The starting design is a 112-residue nanobody that sits against strands and loops of a DUF2846 domain-containing protein from Pseudomonas.

Target sequence: MKRTVGLLALIGALHGCASVPMGDQATDNEMKRFGTIPDMSRIYIYRNETMGAAIKMTVTIDGRVIGATAANTYLVADVPAGPHTIGSDAENLTMLKVNTLPGKNIYVWQEVKMGFGYARSQLHLVPEAEGKEGVLETKLASSL

Starting nanobody: EVQLVESGGGLVQAGGSLRLSCVASGIGSSSYLMAWYRQPPGNERDWVATIAYGETYYADSVKGRFTVSRDNAKNTLYLQMNSLEPEDTATYYCWDNKNQIWGQGTLVTVSS

Folding the sequences together gives this model.
């Protein structure tokens, strides 16, 4: 009974995590040290909501698909410093333009908005302290 | 249940052209966001081009030479490859974002 209930509960607990491919734990740990790369910018894109657990949203940077997020996941990408366009694809493509600086990480909150019969997202550039806290609440999804 | 099948690969001389096709079939719909990737021999899979809601995006290495397009009536994604170089030799894969699936790939070999 306990093992069967625990197995069902574990399967249920993994339901949101099973909606996108997950990154390995070692990489998740390393990314959460929030290191910087000279002459590059590291972009963190995260979803730290519990609503919409089965909803996948694709993240693009400059047209390149980085991967997809589910509830309580994040993605990370390293880009040259300068202007970039971050996209979030749910039922429509929404975009955020950012201008990144060398050796600086940026943090983008992928807000999930539940509408009548649909889910949408909005992207927000957030202050570093807020972004780090949000990423720490989440787990790394696999990059494409 | 959507499946992707690439075709159009083959052997071509440097400077030549090829057009790849990726046909989406099965029950369900393909994504408004689709992409081409390629995997050179012995290397990792690299992004080539994306078409998303009518907008097109290209890797720097192919910009100006390759054109991605789609025919929604035929559920087909195309990659027109012009001015091919030996460095373009790779297996080319189609990606459907909605269904999170790859095709099986089509080999392009560019001889010098």
């Amino acid at each position: 009974m306990k093992r069967t209930v625990g197995l069902l509960a574990l399967i249920g607990a993994l339901h949101g995590c099973a909606s996108v491919p997950m990154g390995d734990q070692a990489t998740d740990n390393e990314m959460k040290r929030f290191g910087t790369i000279p002459d590059m910018s590291r972009i963190y894109i995260y979803r730290n909501e519990t609503m919409g657990a089965a909803i996948k949203m694709t993240v693009t940077i400059d047209g390149r698909v980085i991967g997809a997020t589910a509830a309580n996941t994040y993605l990370v990408a390293d880009v040259p410093a300068g202007p970039h366009t971050i996209g979030s694809d749910a039922e429509n493509l929404t975009m955020l333009k950012v201008n990144t600086l060398p050796g600086k990480n940026i943090y983008v909150w992928q807000e999930v908005k539940m509408g009548f019969g649909y889910a949408r997202s909005q992207l927000h550039l957030v202050p570093e302290a807020e972004g780090k806290e949000g990423v720490l609440e989440t787990k790394l999804a696999s990059s494409l | 249940e959507v499946q992707l099948v690439e075709s159009g690969g083959g052997l071509v001389q440097a400077g030549g052209s090829l057009r790849l096709s990726c046909v989406a079939s099965g029950i369900g719909s393909s994504s408004y966001l689709m992409a081409w990737y390629r995997q050179p021999p012995g290397n990792e899979r690299d992004w080539v081009a994306t078409i998303a809601y009518g907008e097109t995006y290209y890797a720097d290495s192919v910009k100006g030479r390759f054109t991605v397009s789609r025919d929604n009536a035929k559920n087909t994604l195309y990659l027109q490859m012009n001015s091919l170089e030996p460095e373009d030799t790779a297996t080319y894969y189609c990606w459907d974002n909605k269904n999170q699936i790859w095709g099986q790939g089509t080999l392009v070999t560019v001889s010098s």

Residues are numbered sequentially along each chain, not by an antibody scheme. All structures here are models, and every outcome comes from a computed interface score rather than a measurement.

The nanobody's L33, in CDR1, rests against target D89. In CDR2, Y53 hydrogen-bonds to that aspartate and lies against target N92 and L93, T50 hydrogen-bonds to the backbone of target G63, and Y57 covers target D62 and G63. In CDR3, N97 hydrogen-bonds to target T58, and W95 meets target L144. The framework contributes W47, against target G63 and R64, and W102, against L144. Each mutant is made from the best design so far, called the template, and is compared with it.

What happens with L33->K, in CDR1? The mutant scores far below the template. Leucine touches target D89, so a lysine might be expected to form a salt bridge, but the model finds no reliable placement for this nanobody. A nearby opposite charge may not repay the cost of taking a lysine out of water.

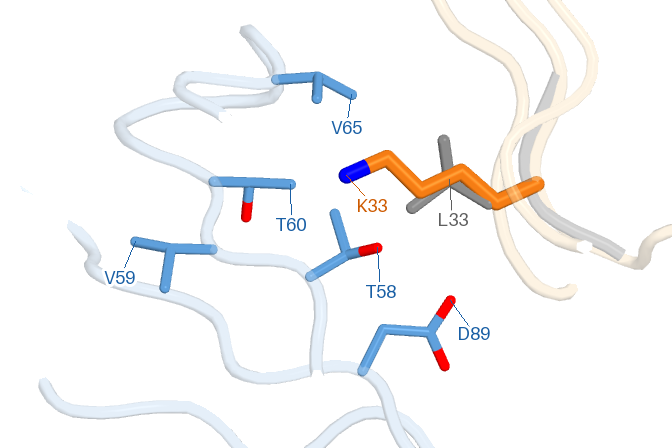
L33->K laid onto the template's pose, with the old side chain gray, the new one orange, and target T58, V59, T60, V65 and D89 blue. Here and below, any dashes link polar atoms that lie close in one sampled model; the discussion ignores those that don't recur across predictions.

How does N97->H, in CDR3, fare? It is far inferior by the score. Asparagine lies against target T58 and hydrogen-bonds to it, whereas the histidine mutant has no dependable docking. Histidine can also form hydrogen bonds, but its larger ring may not fit these surroundings as the amide does.

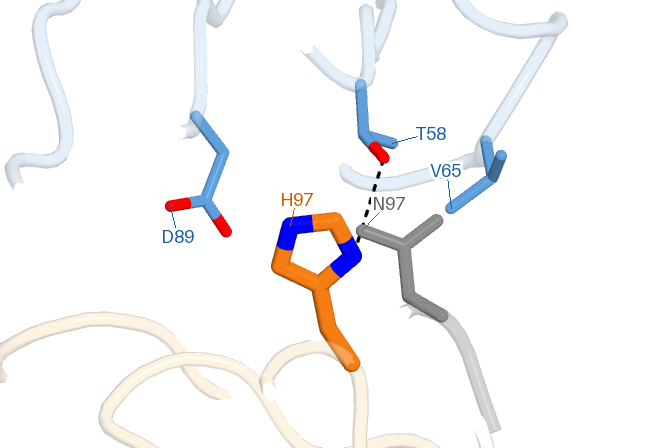
N97->H with target T58, V65 and D89.

What if L33->R is combined with A52->L, in CDR2? The pair scores far below the template. Arginine replaces the leucine beside target D89, and a bulky leucine replaces an alanine that only grazes target L93. The resulting complex is too uncertain to read, and either the charge or the added bulk could be responsible.

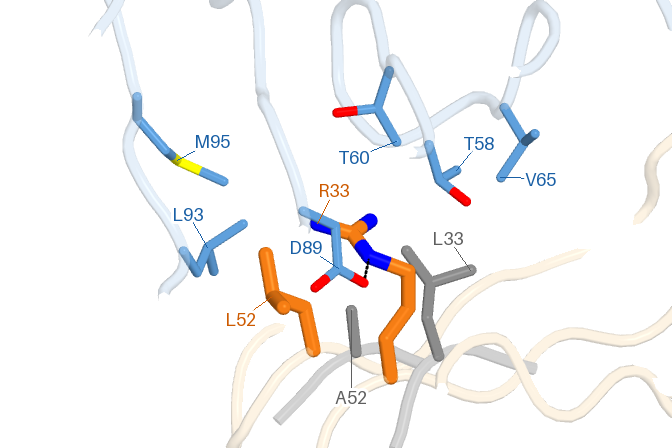
L33->R and A52->L with target T58, T60, V65, D89, L93 and M95.

What comes of S31->L in CDR1 together with Y53->F in CDR2? The score falls far below the template's. S31 has no lasting contact with the target, while Y53 hydrogen-bonds to target D89, and phenylalanine lacks its hydroxyl. That loss may matter in this template, but with two mutations and no trustworthy pose it remains a guess.

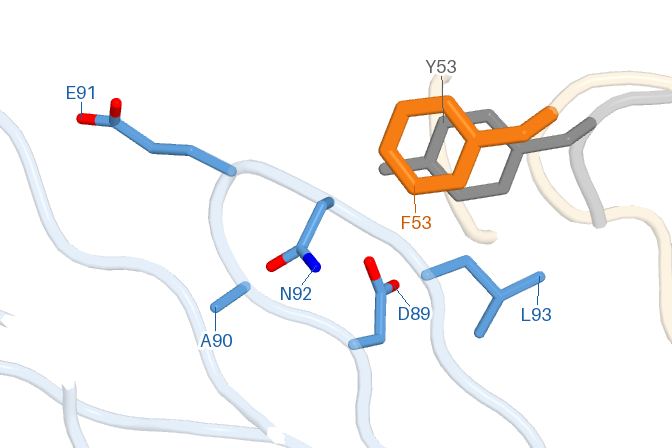
Y53->F with target D89, A90, E91, N92 and L93.

Where do L33->I and A52->G leave the design? It is inferior by the score, though less severely than the earlier mutants. Isoleucine keeps the hydrocarbon character of the leucine next to target D89 but branches closer to the backbone, and glycine removes the methyl near target L93. Altered shape or a looser CDR2 might matter, but the docking is too unsettled to tell.

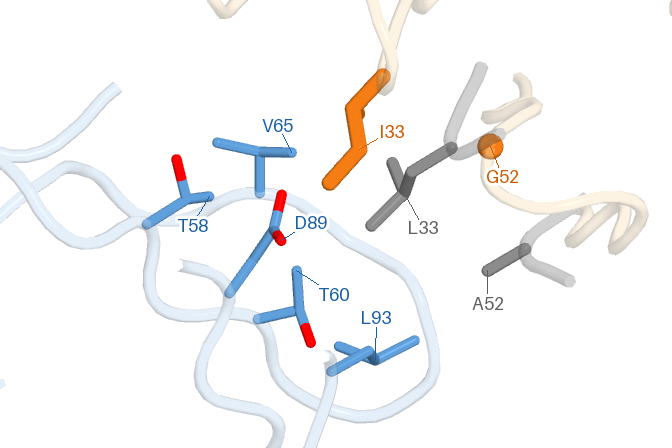
L33->I and A52->G with target T58, T60, V65, D89 and L93.

What does N97->Y do? This mutant scores far below the template. The small amide bonded to target T58 gives way to a large aromatic ring, and no convincing complex emerges. Tyrosine carries its polar group much farther from the backbone, probably too far to reproduce that bond.

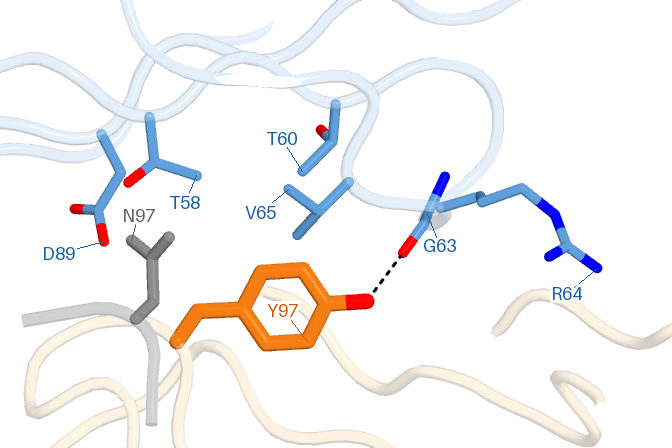
N97->Y with target T58, T60, G63, R64, V65 and D89.

And if CDR3 takes both W95->I and N97->H? The mutant scores about level with the template, which is retained. I95 gives up the tryptophan's contact with target L144, and H97 lies against target V65 instead of bonding to T58. The nanobody shifts, bringing its Y32, L33 and T50 against target L93, T60 and G63, respectively, while Y53 loses its bond to target D89 and its contact with N92. Since N97->H alone does so poorly, the smaller residue at 95 may permit an arrangement that accommodates histidine.

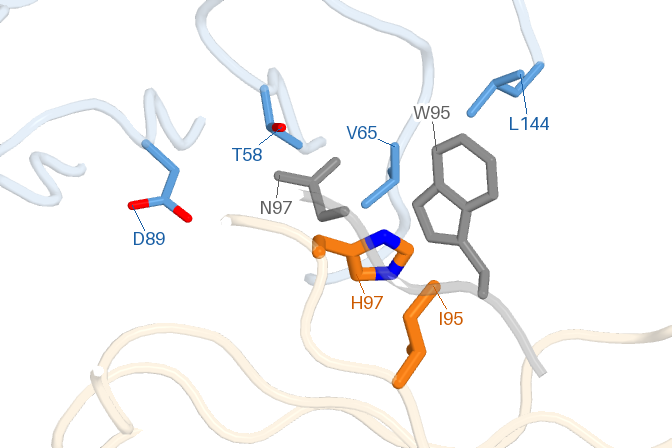
W95->I and N97->H with target T58, V65, D89 and L144.

What about W95->I by itself? By the score, it is far inferior. The broad ring that meets target L144 is gone, and the nanobody cannot be placed with any assurance. Two mutations that are each damaging are thus tolerated together, so their effects cannot simply be added.

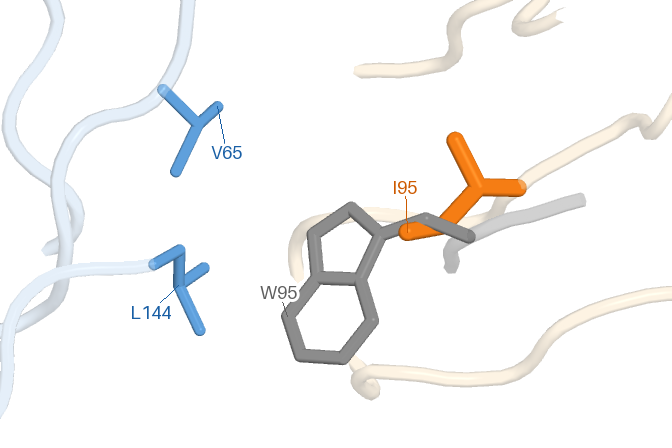
W95->I with target V65 and L144.

How does the design respond to T50->I, in CDR2? It scores far below the template. Threonine hydrogen-bonds to the backbone of target G63, and isoleucine, though similarly branched, is larger and has no hydroxyl. The mutant's pose is unresolved, but a likely cost is a backbone polar group left facing hydrocarbon.

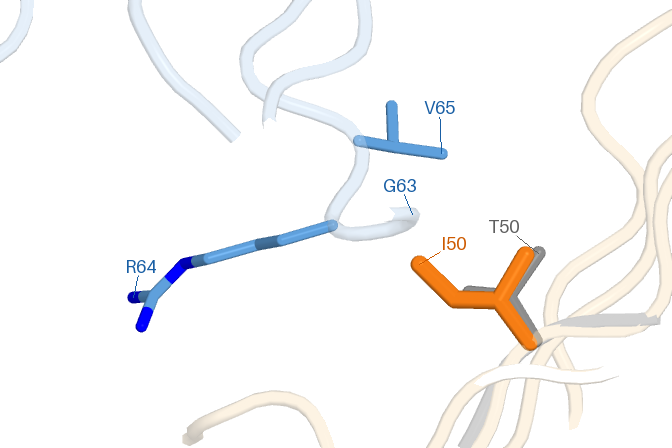
T50->I laid onto the template's pose, with target G63, R64 and V65.

Back in CDR1, what does L33->Q bring? Its score lands far below the template's. Glutamine could offer a hydrogen bond to target D89, which leucine merely touches, yet the model settles on no clear complex. A neutral polar residue fares poorly just as lysine does, suggesting that this position prefers hydrocarbon.

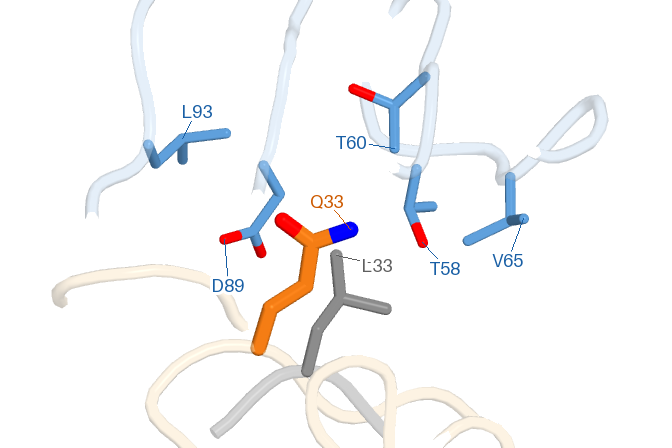
L33->Q with target T58, T60, V65, D89 and L93.

What is the effect of Y57->R, in CDR2? The mutant is far inferior by the score. Tyrosine covers target D62 and G63, and although arginine could in principle pair with the aspartate, no reliable complex is predicted. Glycine leaves the target's backbone exposed, a surface that may suit a flat ring better than a flexible, charged chain.

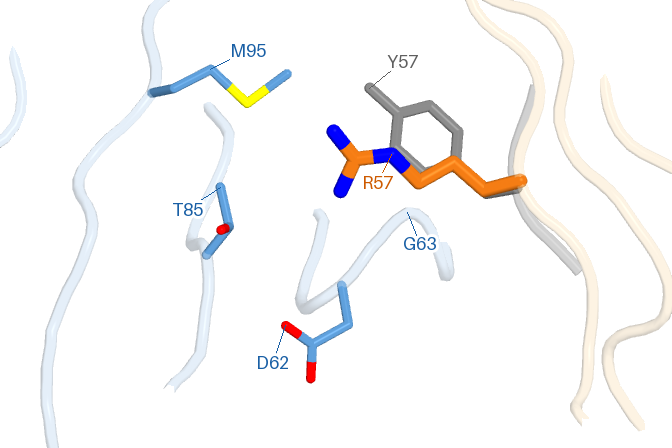
Y57->R with target D62, G63, T85 and M95.

What if Y57->F is joined by Q100->E, in CDR3? This mutant scores above the template and replaces it, so both mutations carry forward. F57 still covers target D62 and G63 and now also meets T85 and M95, whose nonpolar parts suit a ring without a hydroxyl. Where Q100 only brushes target K56 and T58, E100 forms a salt bridge with K56. Elsewhere, the nanobody's E55 comes against target M95, and Y53 loses its bond to target D89. Either mutation, or both, could account for the gain.

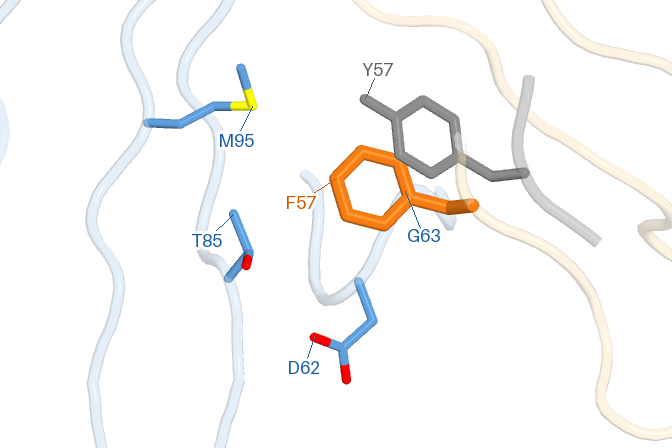
Y57->F with target D62, G63, T85 and M95.

How does Y32->H, in CDR1, turn out? It is superior by the score and becomes the template. Tyrosine makes only glancing contact with target L93, whereas histidine rests against it. The smaller ring may settle more easily beside that leucine.

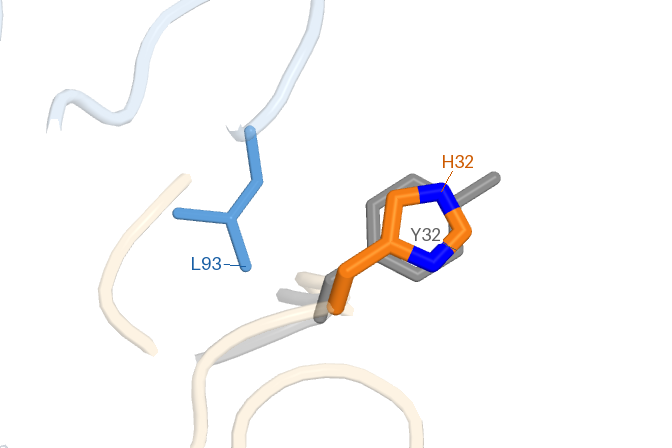
Y32->H with target L93.

What happens when F57->Y restores the original residue? The mutant scores below the template. Tyrosine still covers target D62 and G63 but trades T85 for M95, and the nanobody moves. Its Y53 bonds to target D89 instead of the L93 backbone, and its L33 meets target V65. The salt bridge from E55 to target K97 and the bond from N97 to target D89, both present in the current template, disappear. Because E100 stays, this comparison isolates the hydroxyl, which seems to disturb how the whole interface sits.

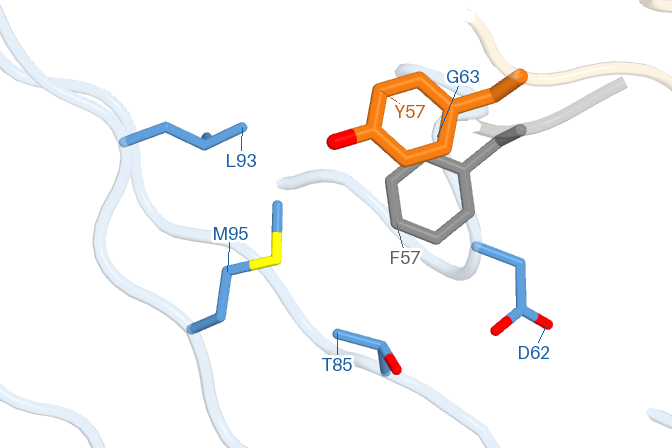
F57->Y with target D62, G63, T85, L93 and M95.

And F57->K? By the score, this one is far inferior. Lysine touches target D62 and G63 but loses T85, and no salt bridge to D62 appears. The other contacts change as they do with tyrosine, including the loss of the bridge to target K97. The steeper fall therefore probably reflects replacing a ring with a charged chain.

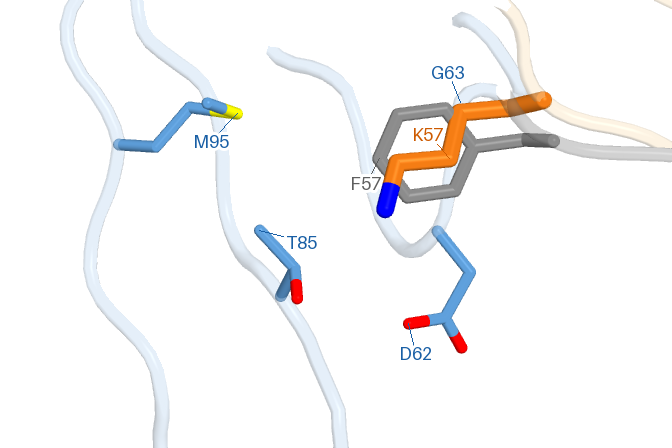
F57->K with target D62, G63, T85 and M95.

Where does F57->R with N97->Y land? It scores far below the template. The pair removes the ring on target D62, G63 and T85 along with the amide bonded to target T58 and D89, and the new contacts cannot be read with confidence. Arginine at 57 and tyrosine at 97 each do poorly in the starting design, and here they show no sign of compensating for each other.

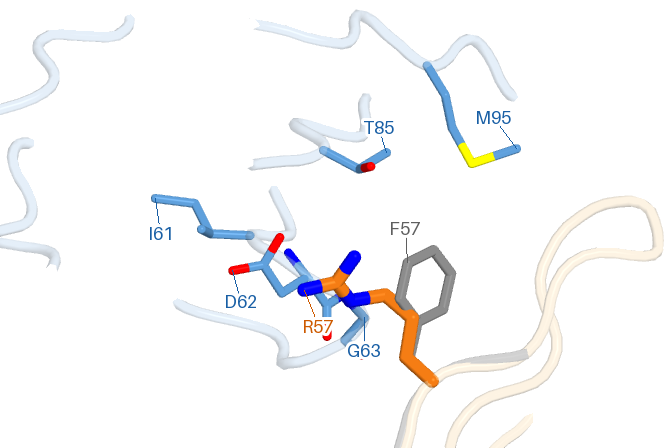
F57->R laid onto the template's pose, with target I61, D62, G63, T85 and M95.

What follows from Y53->Q, in CDR2? The mutant scores above the template and takes its place. Tyrosine lies against target L93 and hydrogen-bonds to its backbone, while glutamine keeps the contact without the bond. The contacts do not explain the gain, but an aromatic ring is evidently dispensable here in this template.

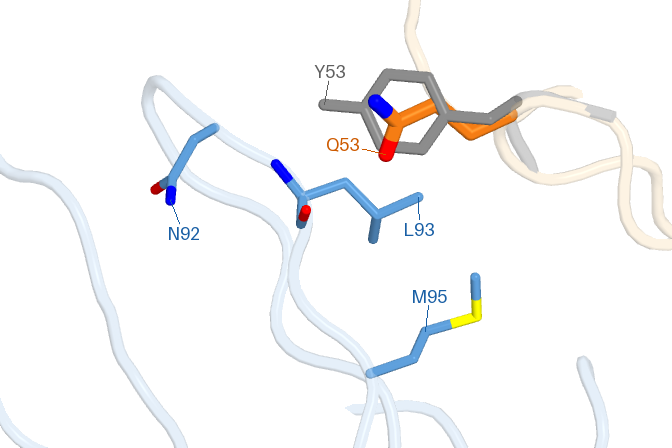
Y53->Q with target N92, L93 and M95.

How does L33->V compare? It is inferior by the score, so leucine stays. In the template, L33 only skims target T60 and D89, whereas valine lies against D89 and L93, and the nanobody's F57 loses its contact with target M95. Closer contact at one position may come at a cost elsewhere. Like isoleucine, valine branches near the backbone, a shape that may suit this position less well.

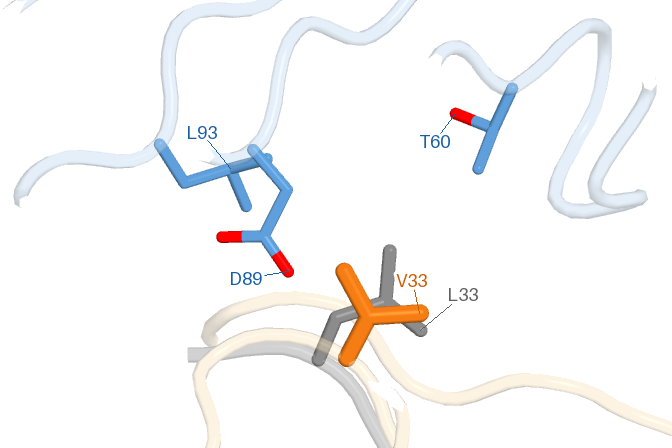
L33->V with target T60, D89 and L93.

The best design overall carries Y32->H, Y53->Q, Y57->F and Q100->E. It scores far above the starting nanobody, and its interface is predicted with confidence.

Final nanobody: EVQLVESGGGLVQAGGSLRLSCVASGIGSSSHLMAWYRQPPGNERDWVATIAQGETFYADSVKGRFTVSRDNAKNTLYLQMNSLEPEDTATYYCWDNKNEIWGQGTLVTVSS

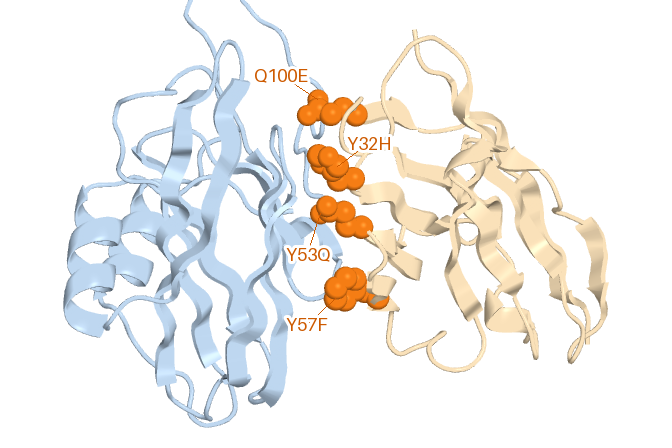
The whole final complex, with the target pale blue, the nanobody pale orange, and the side chains that differ from the start as orange spheres.

What, then, does this target want from a binder? Around target G63, the predictions favor flat rings and a small hydrogen-bonding residue: F57 over target D62, G63, T85 and M95, W47 against target G63 and R64, and T50 bonded to the G63 backbone. Around target D89 and L93, they favor polar side chains of modest size. The nanobody's H32 bonds to target D89 and rests on N92 and L93, its Q53 meets target L93, and its N97 bonds to target T58 and D89. The modelled salt bridges come from nanobody glutamates, E55 with target K97 and E100 with target K56.

The predictions disfavor positive charge at nanobody positions 33 and 57, despite the target aspartates nearby, as well as a hydroxyl on the ring at 57, isoleucine at 50 and tyrosine at 97. They prefer leucine at 33 to the polar and differently branched residues tried. They also favor keeping W95 with N97: although W95 is not among the final contacts, isoleucine at 95 and histidine at 97 are tolerated in the starting design only as a pair.